The target was the CRISPR-associated endoribonuclease Cas2 from Clostridiaceae: MIKGIVAYDITNNRYRNRLSKILENYAQRVQYSLFEFELPQDVHNKMLQDIEKLYRSYITYAYNAGNVDELTKSIRIYYMCEGCINKRLIYDYGKGDKKDKFII

The starting binder was an antibody Fv: VH: EVQLQQSGAELVKPGASVKLSCTASGFTYTNHRTHWVKQRPEQGLEWIGRIDQKNGETKYDPKFQGKATITADTSSNSAYLQLSSLTSEDTAVYYCSRDDLNSNLEYWGQGTLVTVSA VL: DIQMTQSPSSLSASLGGKVTITCKASQDIGYLLAWYQHKPGKGPRLLIHYVKYLQPGIPSRFSGSGSGRDYSFSISNLEPEDIATYYCLQRRGTSTFGGGTKLEIK

Co-folded model of the target and the binder:
Amino acid sequence: MIKGIVAYDITNNRYRNRLSKILENYAQRVQYSLFEFELPQDVHNKMLQDIEKLYRSYITYAYNAGNVDELTKSIRIYYMCEGCINKRLIYDYGKGDKKDKFII
Amino acid sequence: EVQLQQSGAELVKPGASVKLSCTASGFTYTNHRTHWVKQRPEQGLEWIGRIDQKNGETKYDPKFQGKATITADTSSNSAYLQLSSLTSEDTAVYYCSRDDLNSNLEYWGQGTLVTVSA
Amino acid sequence: DIQMTQSPSSLSASLGGKVTITCKASQDIGYLLAWYQHKPGKGPRLLIHYVKYLQPGIPSRFSGSGSGRDYSFSISNLEPEDIATYYCLQRRGTSTFGGGTKLEIK
């Protein structure tokens, strides 16, 4: 199983929504623009193909529109070892996860 | 571990509405979508739709648009299926399910029988 | 919407034998396919996810394969407890069950 996160800062509503829908097939949304995944290798490769196809479409659109700001936006994928994901810390009001939380 | 408890059997008249409940315990950080599935005698399983327990976003199979309404209450860890304008075709067992880390329907409730009878 | 065509609708086989069930999607579902066992009076049971990965506690005599639009599920060394109806489920976007395959053992 390949474990990791996908983070993005895409501001265009249409492309951001399309990316979100792709990621919902493969991963759990944990924040607005942050997804966690745990996938077999062949499924992970399919997710990467879907993301790349969308990103190429987005960059083509942004380039043709002359939108310099959108050309600075990216999608980042970070991988975690099996033991490392179990060490994550989550601060969340009222969440019942057994990780640490702080209420001030 | 996730456990799902569904509300009891319902006997209802045609044209009425019914609301079924599904309450989770042992719920983890990543088990936040509830699905509803219809099973009629001698028919297959049909996916009705799902709801994200945290943000309330829903998706439906087009066959159930207008028939089914899925809602959630995060404070009680519950999801609800409302069926409207009941007909004999709505007589079925209705299951709730929570997805796992891989977005599969891994956890299942015991089922709720709805009988629509004049 | 993605349609799933599951074949056959029913099977009869001998103990110790092997059966194969297929599902065909109306479009590419990108390995987003699972297999379920359903017995009367019980909720469905997840057997295989992502086409070929067995759930914990599922015997290795269950297997799956496929890609794109075409997927297969097999049970080898059939046992009496395998009498059930089997379903594929696609989950790209929305979800769709196949029509089901009722397995009987002679």

The site spanned helical residues around Glu24–Tyr26 and Asp42–Lys46, strand segments Gln28–Gln31 and Glu36–Leu39, and nearby loops. Numbering is sequential along each chain; binder residues are marked VH or VL, and unmarked ones belong to the target. All structures and binding outcomes here were computed, not measured.

The first mutant, VH Tyr29→Trp/VL Lys52→Arg, was predicted to be neutral for binding. VH Tyr29 had only grazed Arg88 and Asp97, and the tryptophan found no lasting partner. VL Arg52 preserved the lysine's salt bridge to Asp42, as another positive side chain might. The starting design remained the running best.

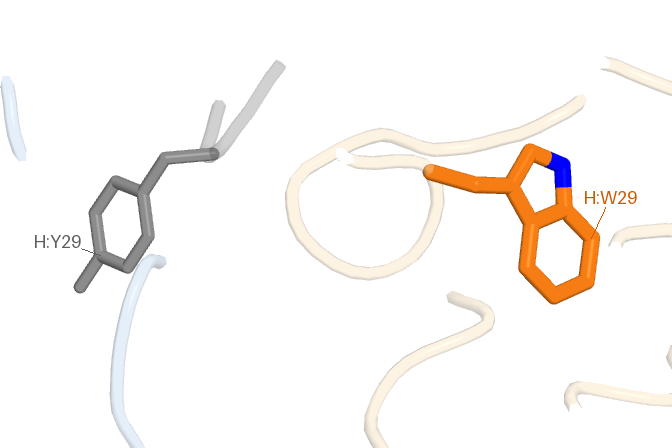
VH Tyr29→Trp, with the old binder overlaid on the new pose and no target residue near enough to draw; close-ups show old side chains in gray, new ones in orange and target residues in blue. Dashes in these pictures mark polar contacts in a single prediction; the discussion ignores those that don't recur across predictions.

VL Leu32→Phe/VL Tyr53→Pro was expected to lower affinity sharply. VL Leu32 had rested against Asn25 and Tyr26, and VL Tyr53 against Pro40. The mutant could not be placed reliably on the target. A bulkier ring might have crowded the first patch, or proline might have distorted the loop at the second. Neither edit was kept.

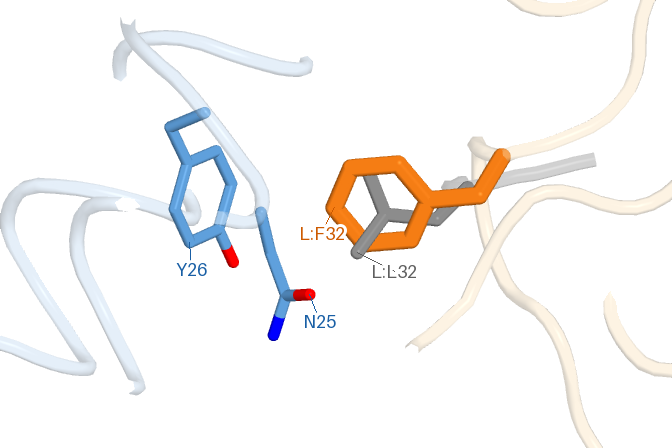
VL Leu32→Phe beside Asn25 and Tyr26.

VH Asn102→His/VL Tyr50→Val was expected to weaken binding greatly. VH Asn102 had merely brushed Met1 and Glu38, whereas VL Tyr50 had covered Leu39, Pro40 and Val43. Valine may be too short to span that hydrophobic patch, but with paired edits and no dependable pose, the cause stayed open.

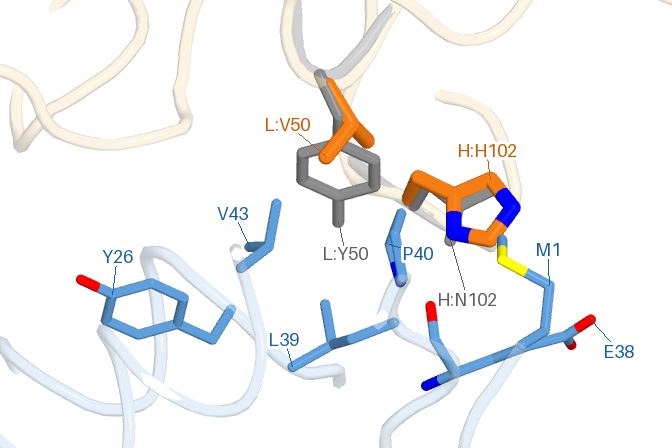
VL Tyr50→Val and VH Asn102→His, overlaid on the earlier pose, near Met1, Glu38, Leu39, Pro40 and Val43.

With VH Ser103→Tyr, predicted affinity stayed put. The serine had made only slight contact, while the tyrosine lay against Ala27 and Gln28 and hydrogen-bonded to their backbone. However, VH Lys59 lost its salt bridge to Glu24, perhaps offsetting the gain. The running best was unchanged.

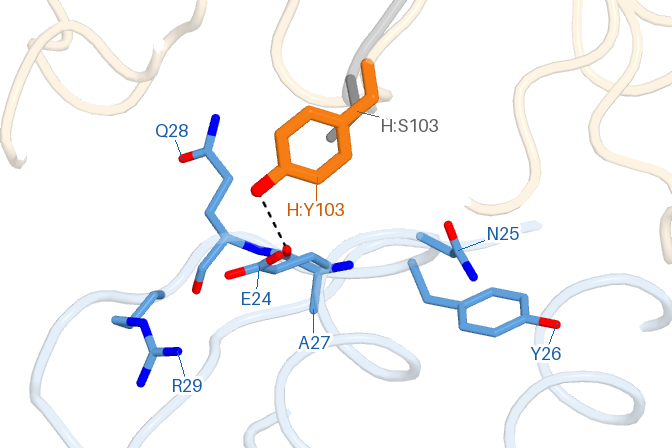
VH Ser103→Tyr along the stretch from Glu24 to Arg29.

For VH Leu101→Ile/VL Arg92→Asp, the computed verdict was an improved binder. VH Leu101 had skimmed Gln28 and Glu38; isoleucine, branching closer to the backbone, settled against Glu38. VL Arg92 had paired with Asp50 but sat near the like-charged Lys46, and the aspartate traded both for a hydrogen bond to Asn25. Closer packing or relief of repulsion could have helped, though neither edit was tested alone. This became the running best.

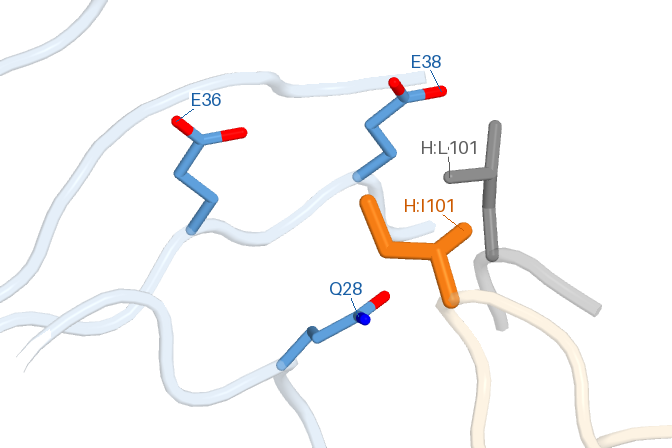
VH Leu101→Ile with Gln28, Glu36 and Glu38.

VH Ile101→Ala/VL Tyr53→Lys was modelled as binding much worse. The edits removed the bulk that met Glu38 and a tyrosine that now both leaned on Pro40 and hydrogen-bonded to Asp42. No convincing pose emerged, so either loss could have mattered, and the mutant was dropped.

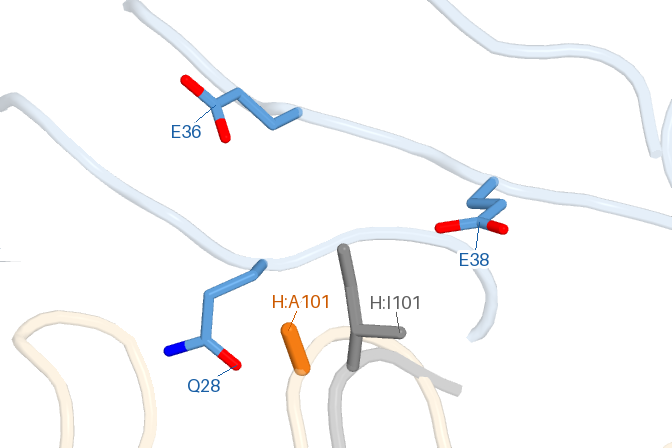
VH Ile101→Ala with Gln28, Glu36 and Glu38.

VH Asn102→Tyr came out as a neutral edit for predicted binding. The tyrosine turned glancing contacts into packing against Met1 and Glu38, with a hydrogen bond to the latter. Meanwhile, VH Arg33 replaced VH Ser103 as a partner for the Glu24 backbone. The extra contact brought no clear benefit, so the asparagine stayed.

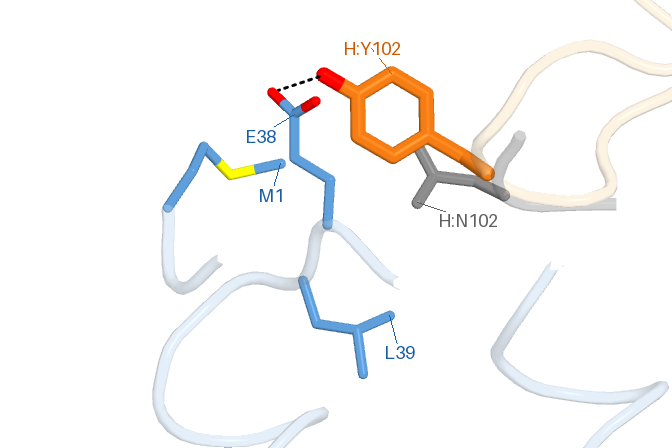
VH Asn102→Tyr near Met1, Glu38 and Leu39.

VH Ile101→Thr/VL Arg91→Glu was expected to reduce affinity severely. Threonine put a smaller, polar group where isoleucine had met Glu38. VL Arg91 had donated a hydrogen bond to the Asn25 backbone, something a charged glutamate cannot do. Both were plausible liabilities, but the model gave no trustworthy pose, and the running best stood.

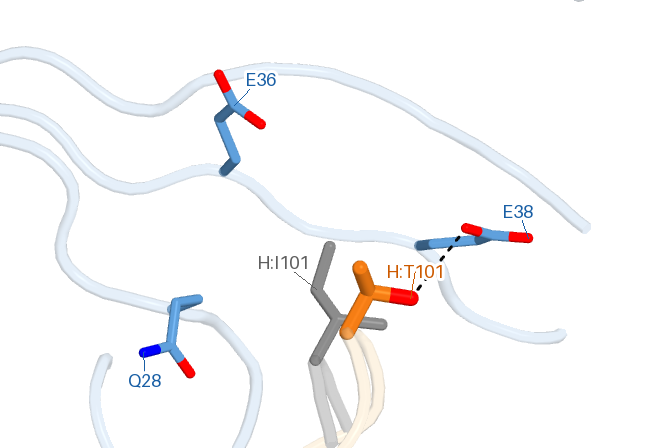
VH Ile101→Thr with Gln28, Glu36 and Glu38.

VH Asp100→Thr was expected to improve binding. The aspartate's original backbone hydrogen bond to Gln28 was already gone, and threonine only brushed that residue. The gains lay elsewhere: VH Tyr29 met Asp97, while VH Arg33 and VH Lys54 hydrogen-bonded to the backbones of Glu24 and Val30, respectively. Removing a charge with no steady target partner may have let the loops settle differently. This mutant became the running best.

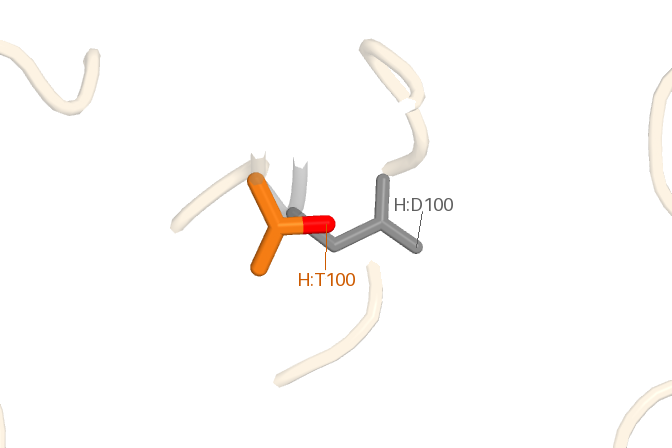
VH Asp100→Thr, with no target residue close enough to draw.

With VL Tyr50→Lys, predicted affinity fell steeply. The tyrosine had covered Leu39, Pro40 and Val43, and without it the binder had no reliable pose. This lone edit showed that the position mattered. Together with the earlier valine mutant, it suggested that the patch favors a broad ring over a short or charged side chain. The tyrosine stayed.

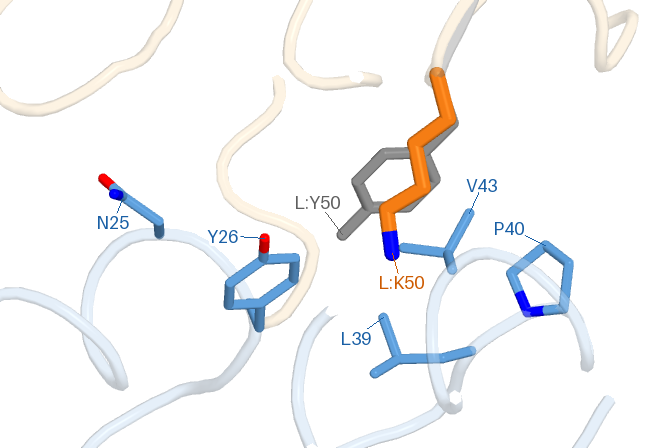
VL Tyr50→Lys, overlaid on the earlier pose, near Tyr26, Leu39, Pro40 and Val43.

For VH His32→Asn/VH Asn55→Phe, the prediction was a stronger binder. VH His32 had rested on Gln28, and its replacement made lighter contact. VH Asn55 had hardly reached Arg29, but phenylalanine lay across Arg29, Val30, Gln31 and Tyr32. A flat ring suits the nonpolar parts of such side chains, making this a plausible source of the gain, though it was not isolated. Both edits entered the running best.

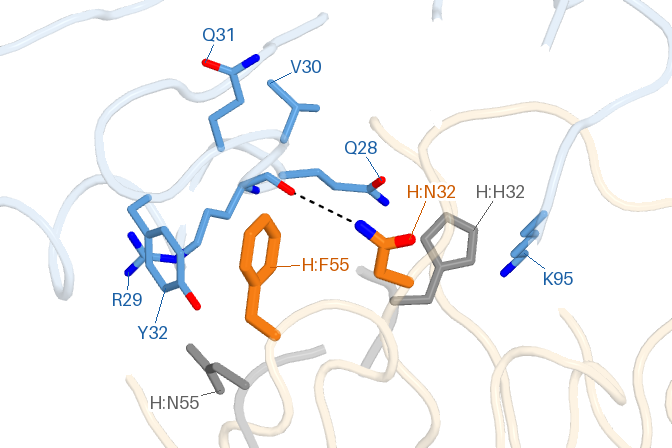
VH Asn55→Phe and VH His32→Asn beside the stretch from Gln28 to Tyr32.

VH Asn102→His/VL Tyr53→Phe was predicted to bind far worse. VH Asn102 had by now settled against Met1 and Glu38, and histidine kept only Glu38. VL Phe53 still met Pro40 but lacked the hydroxyl for bonding to Asp42, and VL Tyr31 lost its hydrogen bond to Asp42 too. That polar network may have been important, although the histidine was present in both poor mutants that carried it and could also have been responsible. Neither edit was kept.

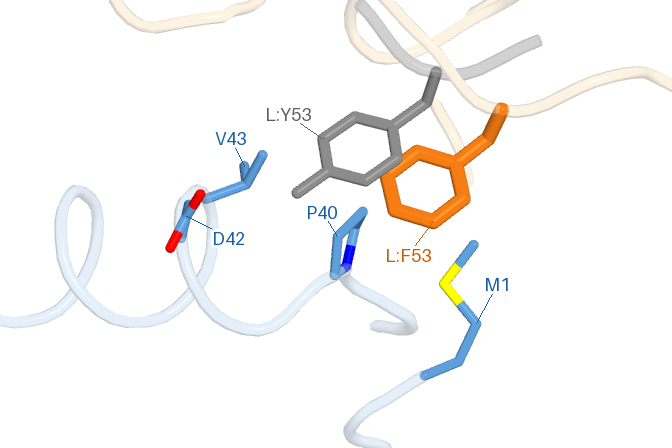
VL Tyr53→Phe near Pro40, Asp42 and Val43.

VH Phe55→Asp/VL Lys52→Ser amounted to a major downgrade in predicted binding. The ring's packing along Arg29–Tyr32 vanished, as did the lysine's salt bridge to Asp42. Neither replacement found a steady partner, even with the positive Arg29 available to the aspartate. New backbone hydrogen bonds from VH Ser103 apparently could not compensate, and the running best held.

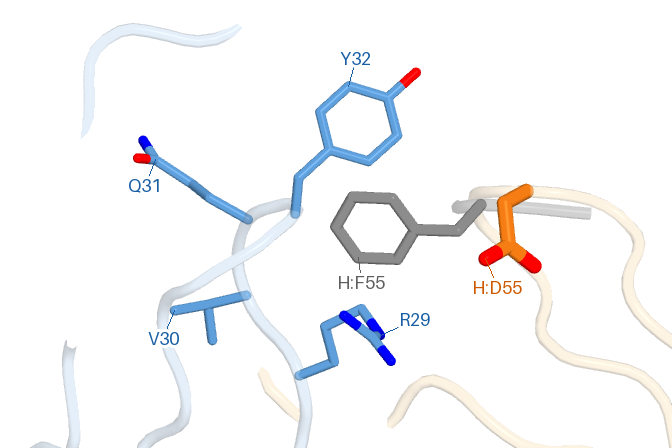
VH Phe55→Asp beside Arg29, Val30, Gln31 and Tyr32.

VH Glu57→Asp/VL Tyr31→Lys was expected to lower affinity. The shorter acid lost its salt bridge to Arg29 yet stayed near the like-charged Glu24. VL Tyr31 had hydrogen-bonded to Asp42 and lain against Asp42, Val43 and Lys46, whereas lysine held none of them. Either loss could explain the decline, despite new contacts at VH Tyr29. The mutant was set aside.

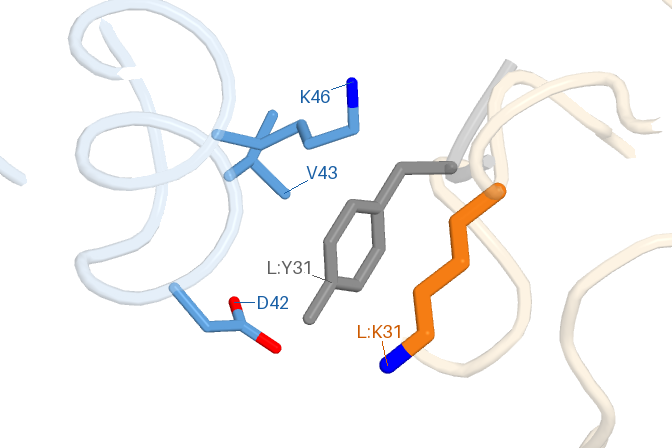
VL Tyr31→Lys near Asp42, Val43 and Lys46.

VH Glu57→Leu/VL Asp92→Arg was expected to leave binding about as it was. Leucine exchanged the Arg29 salt bridge for packing and removed the repulsion with Glu24, while the restored arginine gave up the hydrogen bond to Asn25. The effects may have cancelled, or both positions may simply be tolerant. The running best did not change.

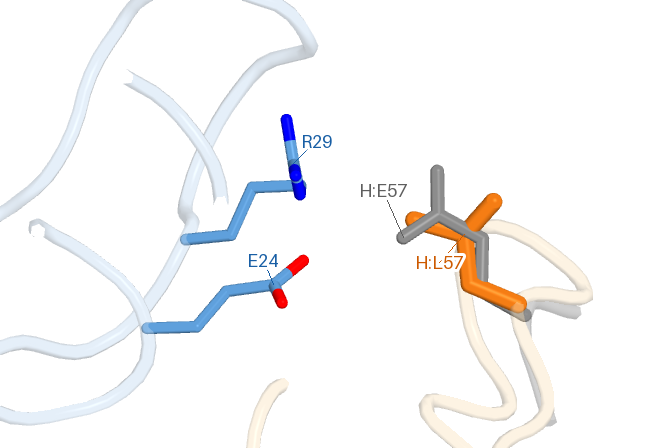
VH Glu57→Leu with Glu24 and Arg29.

With VH Phe55→Asn/VH Asn102→Leu, computed affinity decreased. The restored asparagine again only grazed Arg29, and leucine kept Glu38 but lost Met1. VH Asn32 gained a hydrogen bond to Gln28, evidently not enough. The result fit a role for the phenylalanine, though the second edit clouded the comparison.

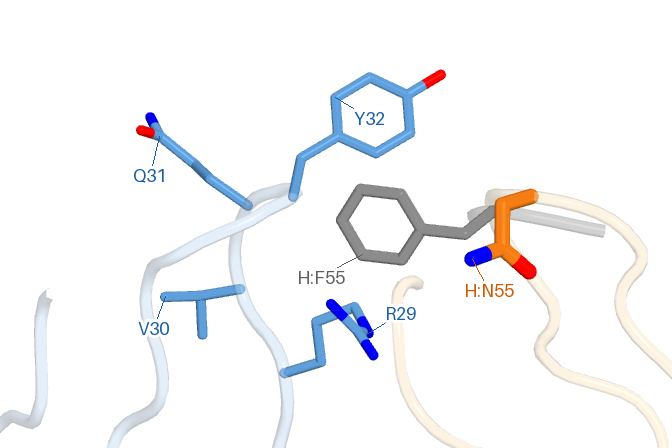
VH Phe55→Asn beside Arg29, Val30, Gln31 and Tyr32.

The best design overall carried VH His32→Asn/VH Asn55→Phe/VH Asp100→Thr/VH Leu101→Ile/VL Arg92→Asp. It was predicted to bind far better than the start, with a confidently modelled interface.

Its sequence was: VH: EVQLQQSGAELVKPGASVKLSCTASGFTYTNNRTHWVKQRPEQGLEWIGRIDQKFGETKYDPKFQGKATITADTSSNSAYLQLSSLTSEDTAVYYCSRDTINSNLEYWGQGTLVTVSA VL: DIQMTQSPSSLSASLGGKVTITCKASQDIGYLLAWYQHKPGKGPRLLIHYVKYLQPGIPSRFSGSGSGRDYSFSISNLEPEDIATYYCLQRDGTSTFGGGTKLEIK

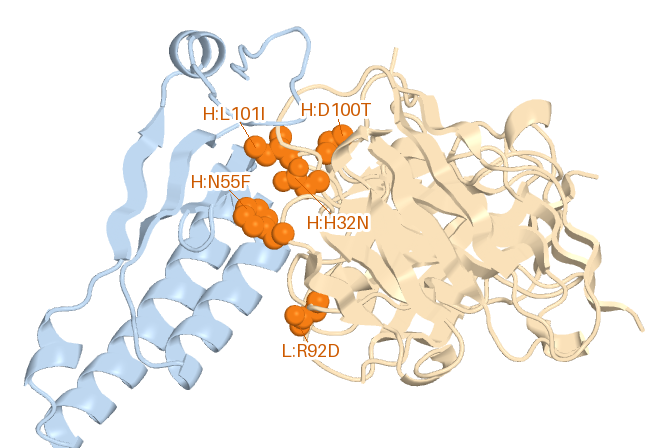
The final complex, with the target in pale blue, the binder in pale orange and side chains that differ from the start as orange spheres.

For this target, the predictions favor aromatic rings on two surfaces: VL Tyr50 over Leu39, Pro40 and Val43, and, on evidence from paired edits, VH Phe55 along Arg29–Tyr32. Around Asp42, they favor tyrosines at VL 31 and VL 53, which both pack and hydrogen-bond, plus a positive side chain at VL 52. They also favor isoleucine at VH 101 against Glu36–Glu38, and neutral threonine over aspartate at VH 100. In the best model, VL Leu32 and VL Arg91 held Asn25, while VH Arg50 and VH Lys59 paired with Glu24.

The clearest thing to avoid is lysine at VL 50. More tentatively, the predictions disfavor replacing the other contact rings, shrinking VH 101, reversing the charge at VL 91 or placing histidine at VH 102. Rings alone were no guarantee: tyrosine at VH 102 or VH 103 added contacts without improving predicted binding.